Changing a nanobody against a Fastidiosibacteraceae transcriptional regulator

The target, a transcriptional regulator or one domain of it: MLKITESSGNVFSDLGFENADELQAKSALARQISIVIKEKKLRQREAEEITGVNQGDISKIINGHCDRFSIDRLFSMLLKLGQDIEITVHPAQTGLGHINFMRA

The starting nanobody, numbered sequentially like the target: QVQLVESGGGLVQPGGSLRLSCAASGFTISDYAMGWFRQDPGKEREFVAALHTSPRLKAYADSVKGRFTISRDNAKNTLYLQMNNPKPEDTAVYYCARGRNFLLLIAGRGIDYWGQGTQVTVSS

Predicted complex (target, then binder):
Amino acid sequence: MLKITESSGNVFSDLGFENADELQAKSALARQISIVIKEKKLRQREAEEITGVNQGDISKIINGHCDRFSIDRLFSMLLKLGQDIEITVHPAQTGLGHINFMRA
Amino acid sequence: QVQLVESGGGLVQPGGSLRLSCAASGFTISDYAMGWFRQDPGKEREFVAALHTSPRLKAYADSVKGRFTISRDNAKNTLYLQMNNPKPEDTAVYYCARGRNFLLLIAGRGIDYWGQGTQVTVSS
């Protein structure tokens, strides 16, 4: 069990998660953003108007290049796209805990 | 002056229901991440549920998912925890918390105000 004694500005590091867990969470959120944009048949300009994120960044996120985007920013995009999000927090047994993201 | 006042605790039978309230004053509840934690005597506080500033983003501990629901009423400036189908292991003092950031709140960090707590006892 990792001891978290300082805030680093990265909640995953503060909870003892590895960088891979953070990237996995970002990838899952980015995938959901791509799915919603496709479901709503939004052009990238329309997605920009809704989310406030420029078309270039939307293109990167849709193509899976999301490591430079904060999780808060990815949440904000989904919320602005009208999605409900529920997170389940699982306690760590002998290692790192995990968080599941789920569109409601 | 910021205040969080919990109410609605008490004795409940397994399979019943109970709704906790957290009345907030001194700030607008929808501007902050808000959460519920619980504590058994001699143990550390445990995360139960959190609500983002957007009510569309919620978090639950695995142990309460599907049984407890977090919500708020902005007009009453009040946070709620609806406890359905409570189990004896849900017996604890329940605390309302205000957080600066939703994900930090889930980790039990970045909490700038706590309520005084309300006891919930689930009889066997």

The site combines a target strand, Ile85 to His90, with the preceding loop and the helical residues Phe75 and Leu79. Binder residues 56 to 62, in and just after CDR2, pair with that strand backbone to backbone, while CDR3 lies against nonpolar side chains. Every structure and effect here is a prediction, and nothing rests on measured binding. Each step is compared with the baseline, the best design so far.

1. What does Leu103Ile/Leu104Met/Arg109Ala do in CDR3, where Leu103 rests on target Val11, Leu104 grazes target Val11 and Asp14, and Arg109 grazes that aspartate too? It is predicted to be harmless but no help, so the baseline stays. Ile103 adds target Phe75, Met104 settles on target Val11, and Ala109 brushes target Leu15. These nonpolar swaps seem roughly equivalent overall.

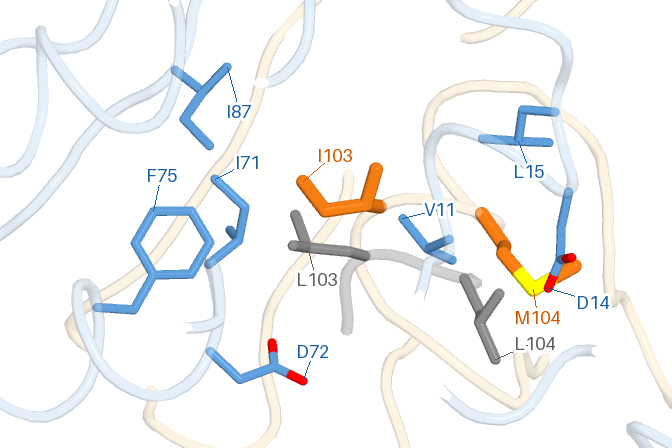
Leu103Ile and Leu104Met near target Val11 and Phe75, with old side chains gray, new ones orange and target residues blue. Dashes in these pictures mark polar contacts in a single prediction; the discussion ignores those that don't recur across predictions.

2. Leu57 packs against target Phe75, Leu79, Ile85 and Ile87. How does Leu57Ile/Leu103Met/Leu104Asp fare, altering it along with the leucines by target Val11? It is predicted to improve binding and becomes the baseline. The pose shifts: Ile57 keeps all but target Ile87, Met103 moves to target Ile71, and Asp104 has no lasting partner. Binder Phe102 gains target Phe75, while Arg56 leaves target Gly82. Better packing around the target's helical residues may explain the gain, though no single change can claim it.

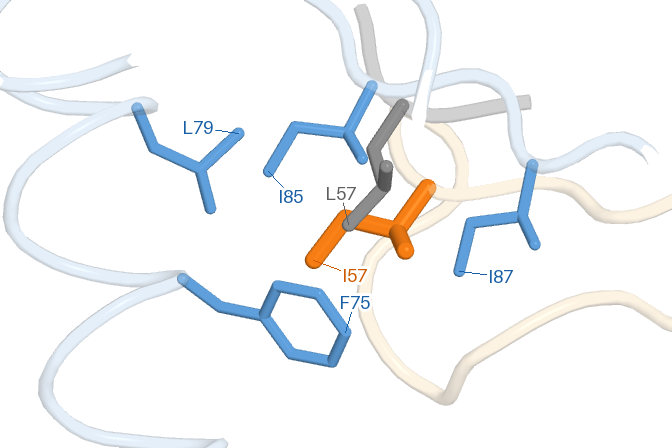
Leu57Ile among target Phe75, Leu79, Ile85 and Ile87.

3. What follows from His52Val/Met103Asp/Ala107Asp? His52 hydrogen-bonds to target Asp72 and leans on target Phe75, Met103 touches target Ile71, and Ala107 is now free. The variant scores far below the baseline, with no reliable pose. Valine cannot make that hydrogen bond, and aspartate probably suits a nonpolar neighbor poorly.

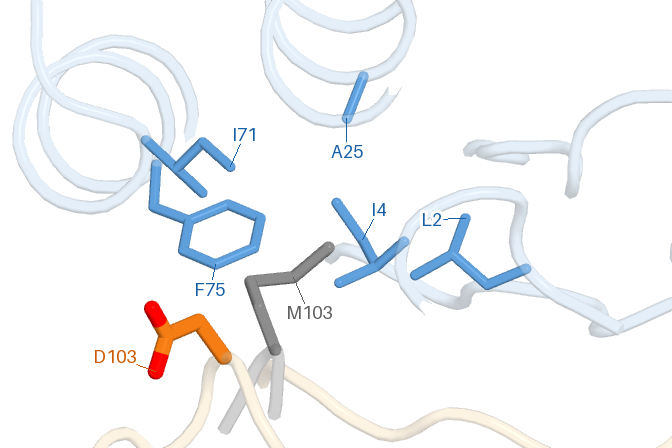
Met103Asp overlaid on the earlier pose, near target Ile71 and Phe75.

4. Ser54 skims target Leu79, Ile106 packs on target Val89, and Asp104 and Gly108 hold nothing steadily. Where does Ser54Thr/Asp104Tyr/Ile106Ala/Gly108Tyr lead? It is predicted to bind worse. Thr54 still skims, Tyr108 finds no partner, and Tyr104 reaches target Val11. Ala106 hardly reaches target Val89, and that lost packing plausibly outweighs the new contact.

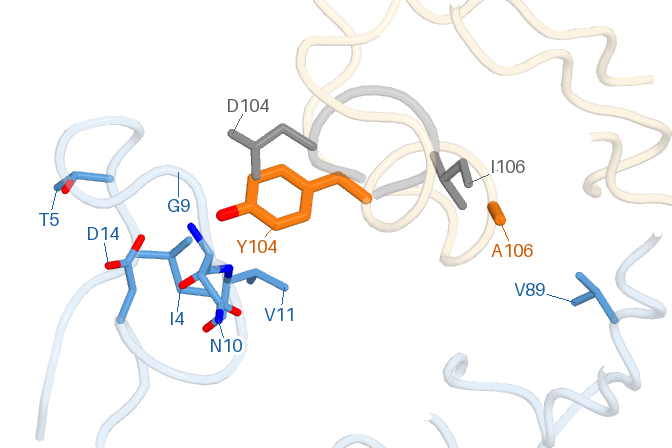
Asp104Tyr and Ile106Ala with target Val11 and Val89.

5. And Asp104Gly/Ile106Arg/Ala107Tyr, which replaces the isoleucine on target Val89 and two unengaged residues? It is predicted to be very harmful, and no dependable complex emerges. A charged arginine against valine is a likely cause, although the other changes could reshape the loop.

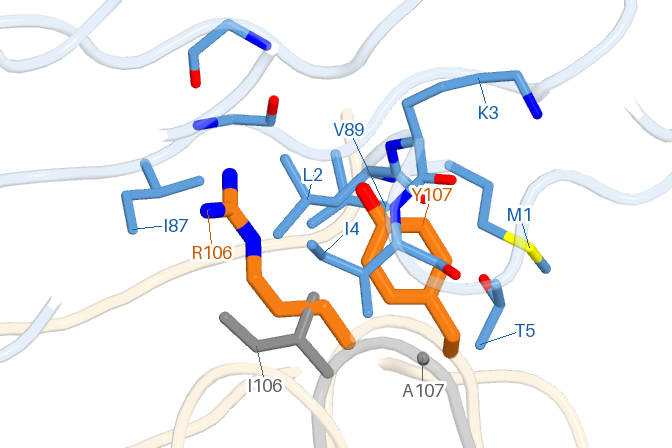
Ala107Tyr and Ile106Arg overlaid on the earlier pose, near target Ile4 and Val89.

6. Met103, Ile106 and Arg109 lie against target Ile71, Val89 and Ile4 respectively, and Asp104 is free. What comes of Met103Asp/Asp104Ala/Ile106Val/Arg109Asn? Binding is predicted to be greatly impaired, and the pose is uncertain. As in step 3, an acid beside target Ile71 is a suspect, here joined by shorter side chains at 106 and 109.

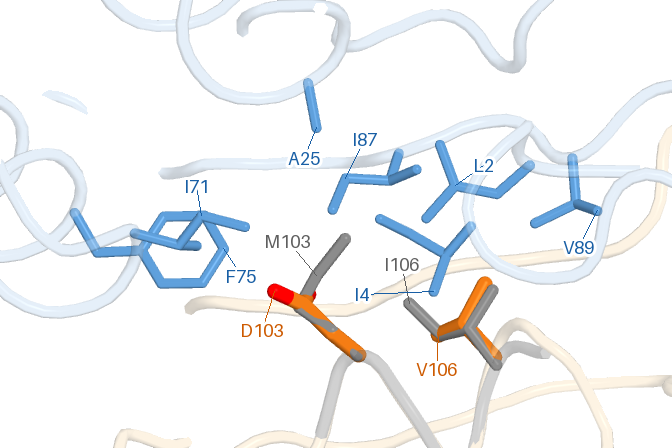
Met103Asp and Ile106Val overlaid on the earlier pose, near target Ile71 and Val89.

7. Arg56 forms a salt bridge with target Asp84 and hydrogen-bonds to the backbone of target Leu79 and Gln83. What does Arg56Leu/Ile57Met/Arg109Lys do, also changing the residues on target Phe75 and Ile4? It scores below the baseline. In a shifted pose, Met57 keeps the old partners and Lys109 bridges to target Asp14, but binder Phe102 loses target Phe75. Leu56 retains its backbone bond to target Ile85 without arginine's side-chain bonds, which is probably costly.

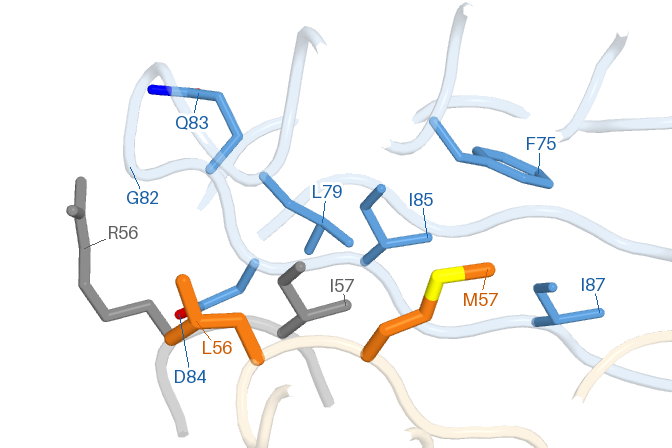
Arg56Leu and Ile57Met with target Phe75, Leu79, Asp84 and Ile85.

8. How about His52Lys/Arg56Leu/Ile57Val, at the contacts with target Asp72, Asp84 and the patch of Phe75, Leu79 and Ile85? This is predicted to bind far worse. Lys52 gains a salt bridge to target Asp72, and binder Pro55 meets the same helix as the pose moves. However, Val57 keeps only target Phe75, Leu56 and Lys58 lose their backbone bonds to target Ile85, and Ile106 leaves target Val89. The new bridge apparently cannot pay for weakened strand pairing.

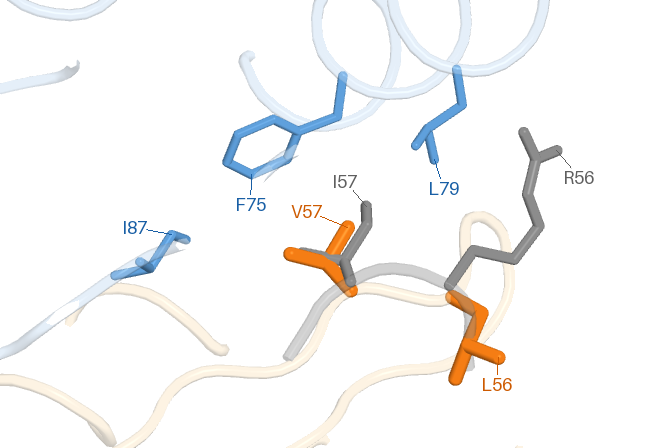
Arg56Leu and Ile57Val near target Phe75 and Leu79, with the old binder overlaid on the new pose.

9. Ala59 sits on target Ile87, Arg56 on target Asp84 and Arg109 on target Ile4, while Ala107 is free. What is the effect of Arg56Thr/Ala59Tyr/Ala107Thr/Arg109Leu? It scores far below the baseline and cannot be placed with confidence. Threonine gives up the salt bridge, and tyrosine may crowd the paired strands.

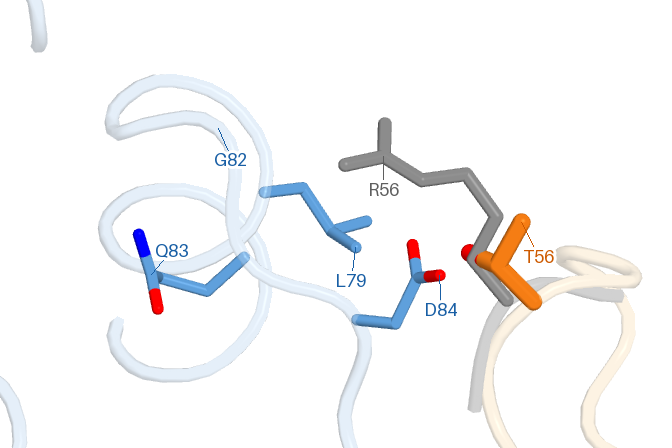
Arg56Thr overlaid on the earlier pose, near target Leu79, Gln83 and Asp84.

10. What happens with Ser54Gly/Ile57Gln/Ala59Tyr, along the stretch that grazes target Leu79 and covers target Phe75, Ile85 and Ile87? The step is predicted to be very harmful, leaving no trustworthy pose. Glutamine would put a polar amide into a greasy patch, and bulk at 59 is again a possible problem.

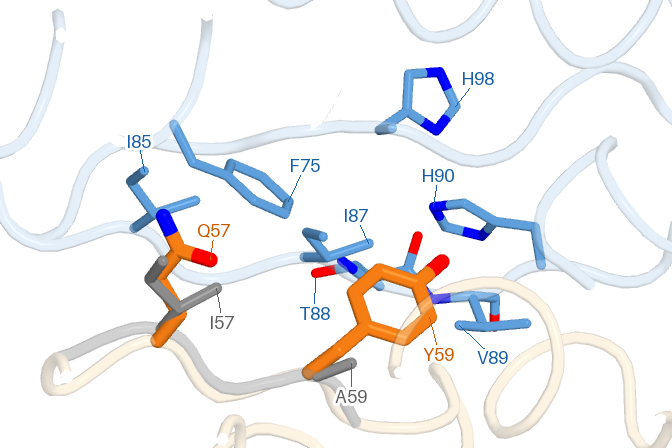
Ile57Gln and Ala59Tyr overlaid on the earlier pose, near target Phe75, Ile85 and Ile87.

11. Lys58 pairs through its backbone with target Ile85 and Ile87, while Ile57, Ile106 and Arg109 pack on target Phe75, Val89 and Ile4. How does Ile57Thr/Lys58Trp/Ile106Lys/Arg109Thr compare? It is predicted to bind much worse, with no settled placement. Making both 57 and 106 polar likely spoils their hydrophobic packing, and tryptophan's share is unclear.

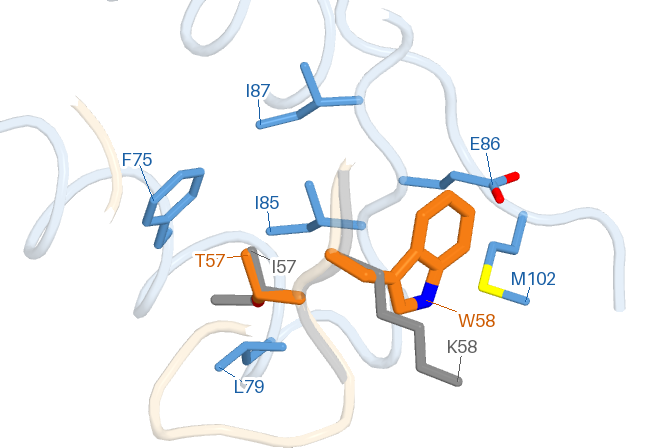
Lys58Trp and Ile57Thr overlaid on the earlier pose, near target Phe75, Ile85 and Glu86.

12. Ser54 only brushes target Leu79, and Asn101, Asp104 and Ala107 have no steady partners. What does Ser54Asn/Asn101Asp/Asp104Leu/Ala107Leu bring? It scores above the baseline and takes its place. Asn54 still brushes target Leu79, Leu107 grazes target Asp21, and Asp101 and Leu104 remain unengaged. The contacts do not explain the gain, though an effect on loop shape is possible.

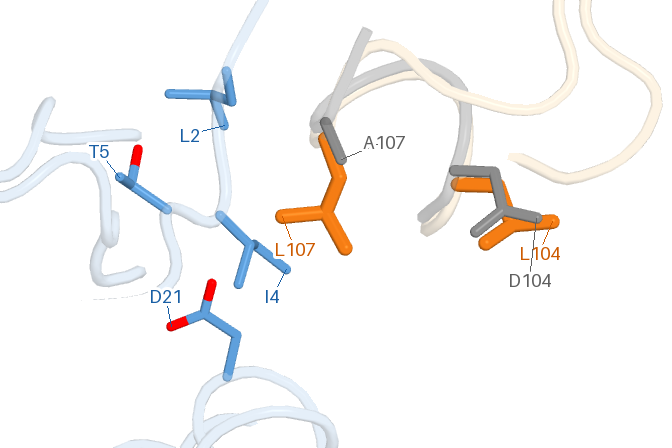
Ala107Leu and Asp104Leu near target Leu2, Ile4 and Asp21.

13. What of His52Arg/Arg56Tyr/Gly108Ala, which replaces the partners of target Asp72 and Asp84 and a glycine without contacts? It is predicted to impair binding severely, and no credible pose forms. Tyrosine lacks the charge to pair with target Asp84, and arginine may be too long for histidine's place.

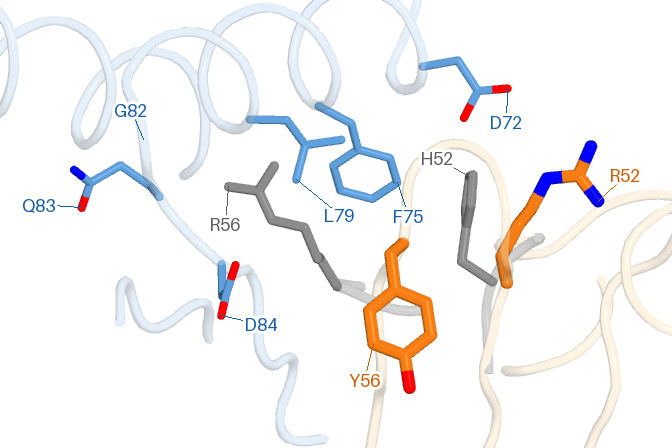
Arg56Tyr and His52Arg overlaid on the earlier pose, near target Asp72 and Asp84.

14. His52 and Arg56 bond to those target aspartates, Ile57 covers target Phe75, and Met103 meets target Ile71. How does His52Leu/Arg56Gly/Ile57Leu/Met103Phe do? It scores far below the baseline, its pose unresolved. The starting design docks with Leu57, so losing the polar bonds at 52 and 56 seems a likelier cause, perhaps alongside the ring at 103.

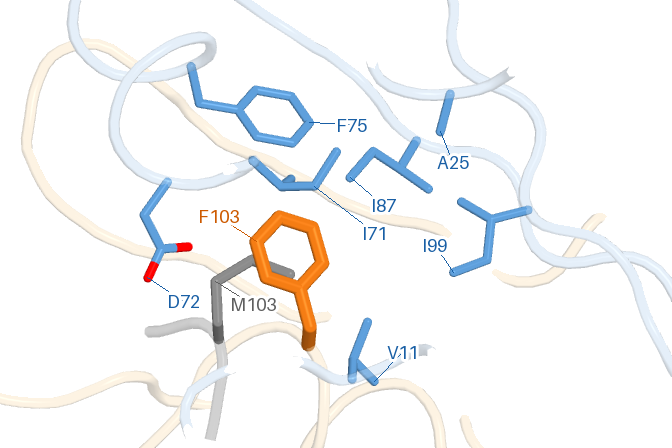
Met103Phe near target Ile71 and Phe75.

15. Where does Arg56His/Ile57Phe/Gly108Ser land, changing the bridge to target Asp84, its neighbor on target Phe75 and the free glycine? It is predicted to bind far worse. His56 hydrogen-bonds to target Asp84 without a salt bridge, Phe57 adds target Ile87, and Ser108 stays free. The pose shifts, bringing new packing for Asn54, Met103 and Ile106, but His52 loses target Phe75 and binder Phe102 loses target Phe75 and Ile87. The larger ring may displace these neighbors.

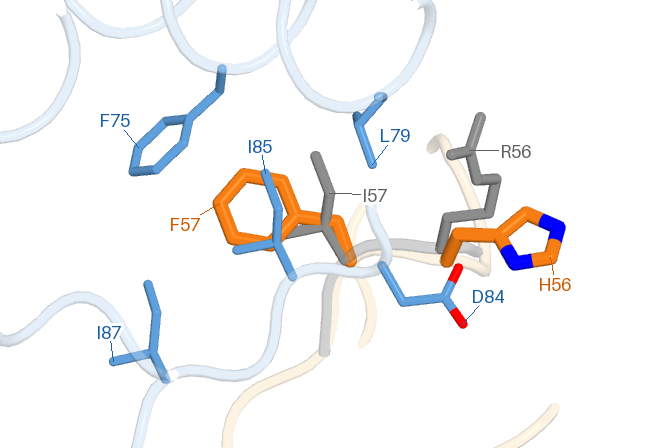
Arg56His and Ile57Phe near target Phe75, Asp84 and Ile87, with the old binder overlaid on the new pose.

16. Binder Phe102 spans target Phe75 and Ile87, Met103 touches target Ile71, and Asn54 and Leu107 skim target Leu79 and Asp21. What results from Asn54Ile/Phe102Ile/Met103Glu/Leu107Asp? It is predicted to be very harmful, with no reliable docking. Losing the ring probably thins the packing, while the new acids would face a hydrocarbon surface and a like charge.

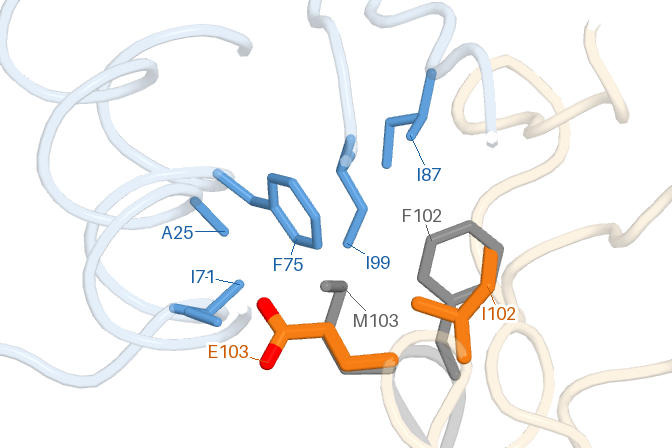
Met103Glu and Phe102Ile overlaid on the earlier pose, near target Ile71, Phe75 and Ile87.

17. How does Arg56Lys/Ile57Val/Gly108Leu play out, at the bridge to target Asp84, the contact with target Phe75 and the unengaged glycine? It scores far below the baseline. Val57 keeps the same partners and Leu108 finds none. Lys56 still touches target Asp84 but makes neither the salt bridge nor the bonds to target Leu79 and Gln83. This suggests that arginine's reach and forked tip matter beyond its charge.

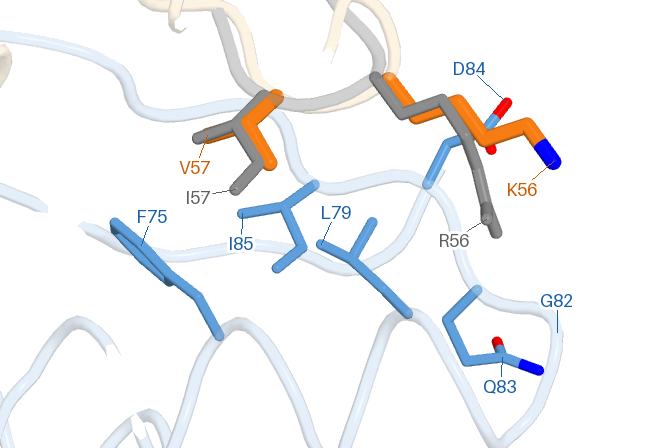
Arg56Lys and Ile57Val with target Leu79, Gln83, Asp84 and Ile85.

18. Lys58 pairs with the target strand, Ala59 rests on target Ile87, and Ile106 on target Val89. What does Lys58Met/Ala59Met/Ile106Met achieve? It is predicted to impair binding greatly. Yet the old contacts persist, and the methionines add target Glu86, Val89 and Ile99 respectively. The contacts leave this unexplained, though crowding or the lost charge near target Glu86 might contribute.

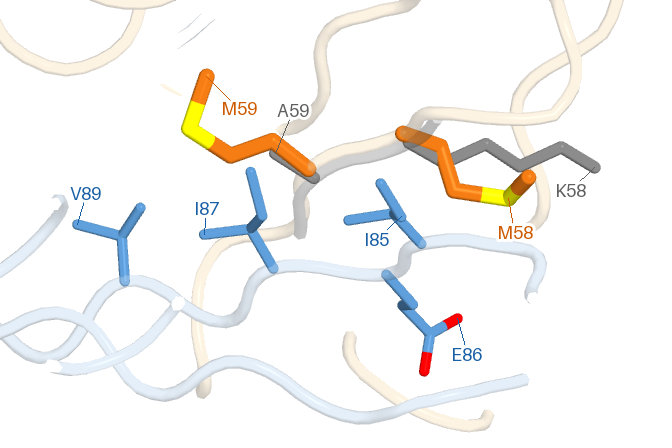
Lys58Met and Ala59Met along target Ile85 to Ile87 and Val89.

19. Ala59 and binder Phe102 share target Ile87, while Asn54 and Leu107 graze target Leu79 and Asp21. What does Asn54His/Ala59Lys/Phe102Asn/Leu107Asp do? It is predicted to bind much worse, and no convincing pose appears. Lysine and asparagine would surround a nonpolar side chain with polar groups, probably at a heavy cost.

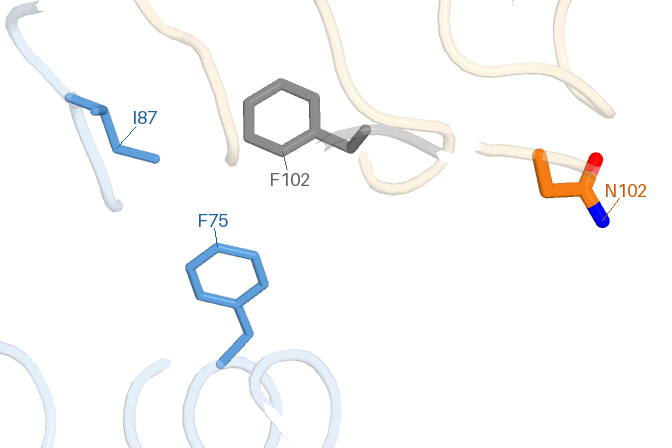
Phe102Asn overlaid on the earlier pose, near target Phe75 and Ile87.

The best design is the one from step 12, which scores far above the start and has a confidently predicted interface. It carries Ser54Asn/Leu57Ile/Asn101Asp/Leu103Met/Ala107Leu, with position 104 back to leucine.

Its sequence: QVQLVESGGGLVQPGGSLRLSCAASGFTISDYAMGWFRQDPGKEREFVAALHTNPRIKAYADSVKGRFTISRDNAKNTLYLQMNNPKPEDTAVYYCARGRDFMLLILGRGIDYWGQGTQVTVSS

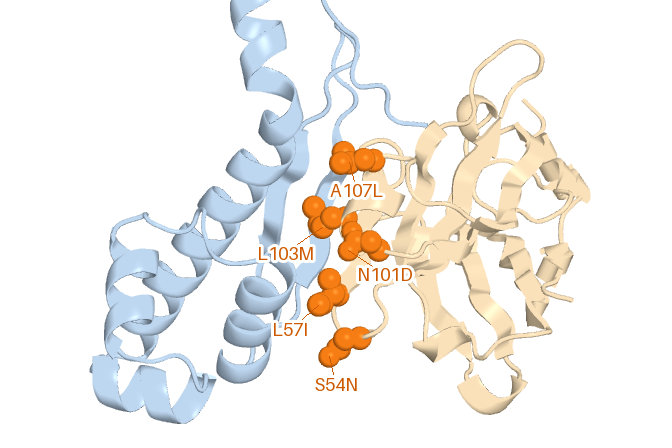
The final complex, target pale blue and binder pale orange, with side chains that differ from the start as orange spheres.

What does this target want? Since the changes come in groups, the lessons for single positions are inferences. The predictions favor intact strand pairing, with binder Arg56, Lys58, Tyr60 and Asp62 bonding to the backbone of target Ile85, Ile87 and Val89, and binder Lys65 to target Thr88. They favor arginine at 56 for target Asp84 and the nearby backbone, and histidine at 52 for target Asp72.

For the nonpolar surface, they favor a medium aliphatic residue such as Ile57 on target Phe75, Leu79 and Ile85, a small Ala59 on target Ile87, and the ring of Phe102 across target Phe75 and Ile87. Met103 covers target Ile71, while Ile106 and framework Phe47 cover target Val89. Peripheral positions such as 54 and 104 appear more tolerant. The predictions disfavor polar or charged side chains at 57, 102, 103 and 106, bulk at 59, and any replacement tried for His52 or Arg56, and extra contacts alone do not make a better design.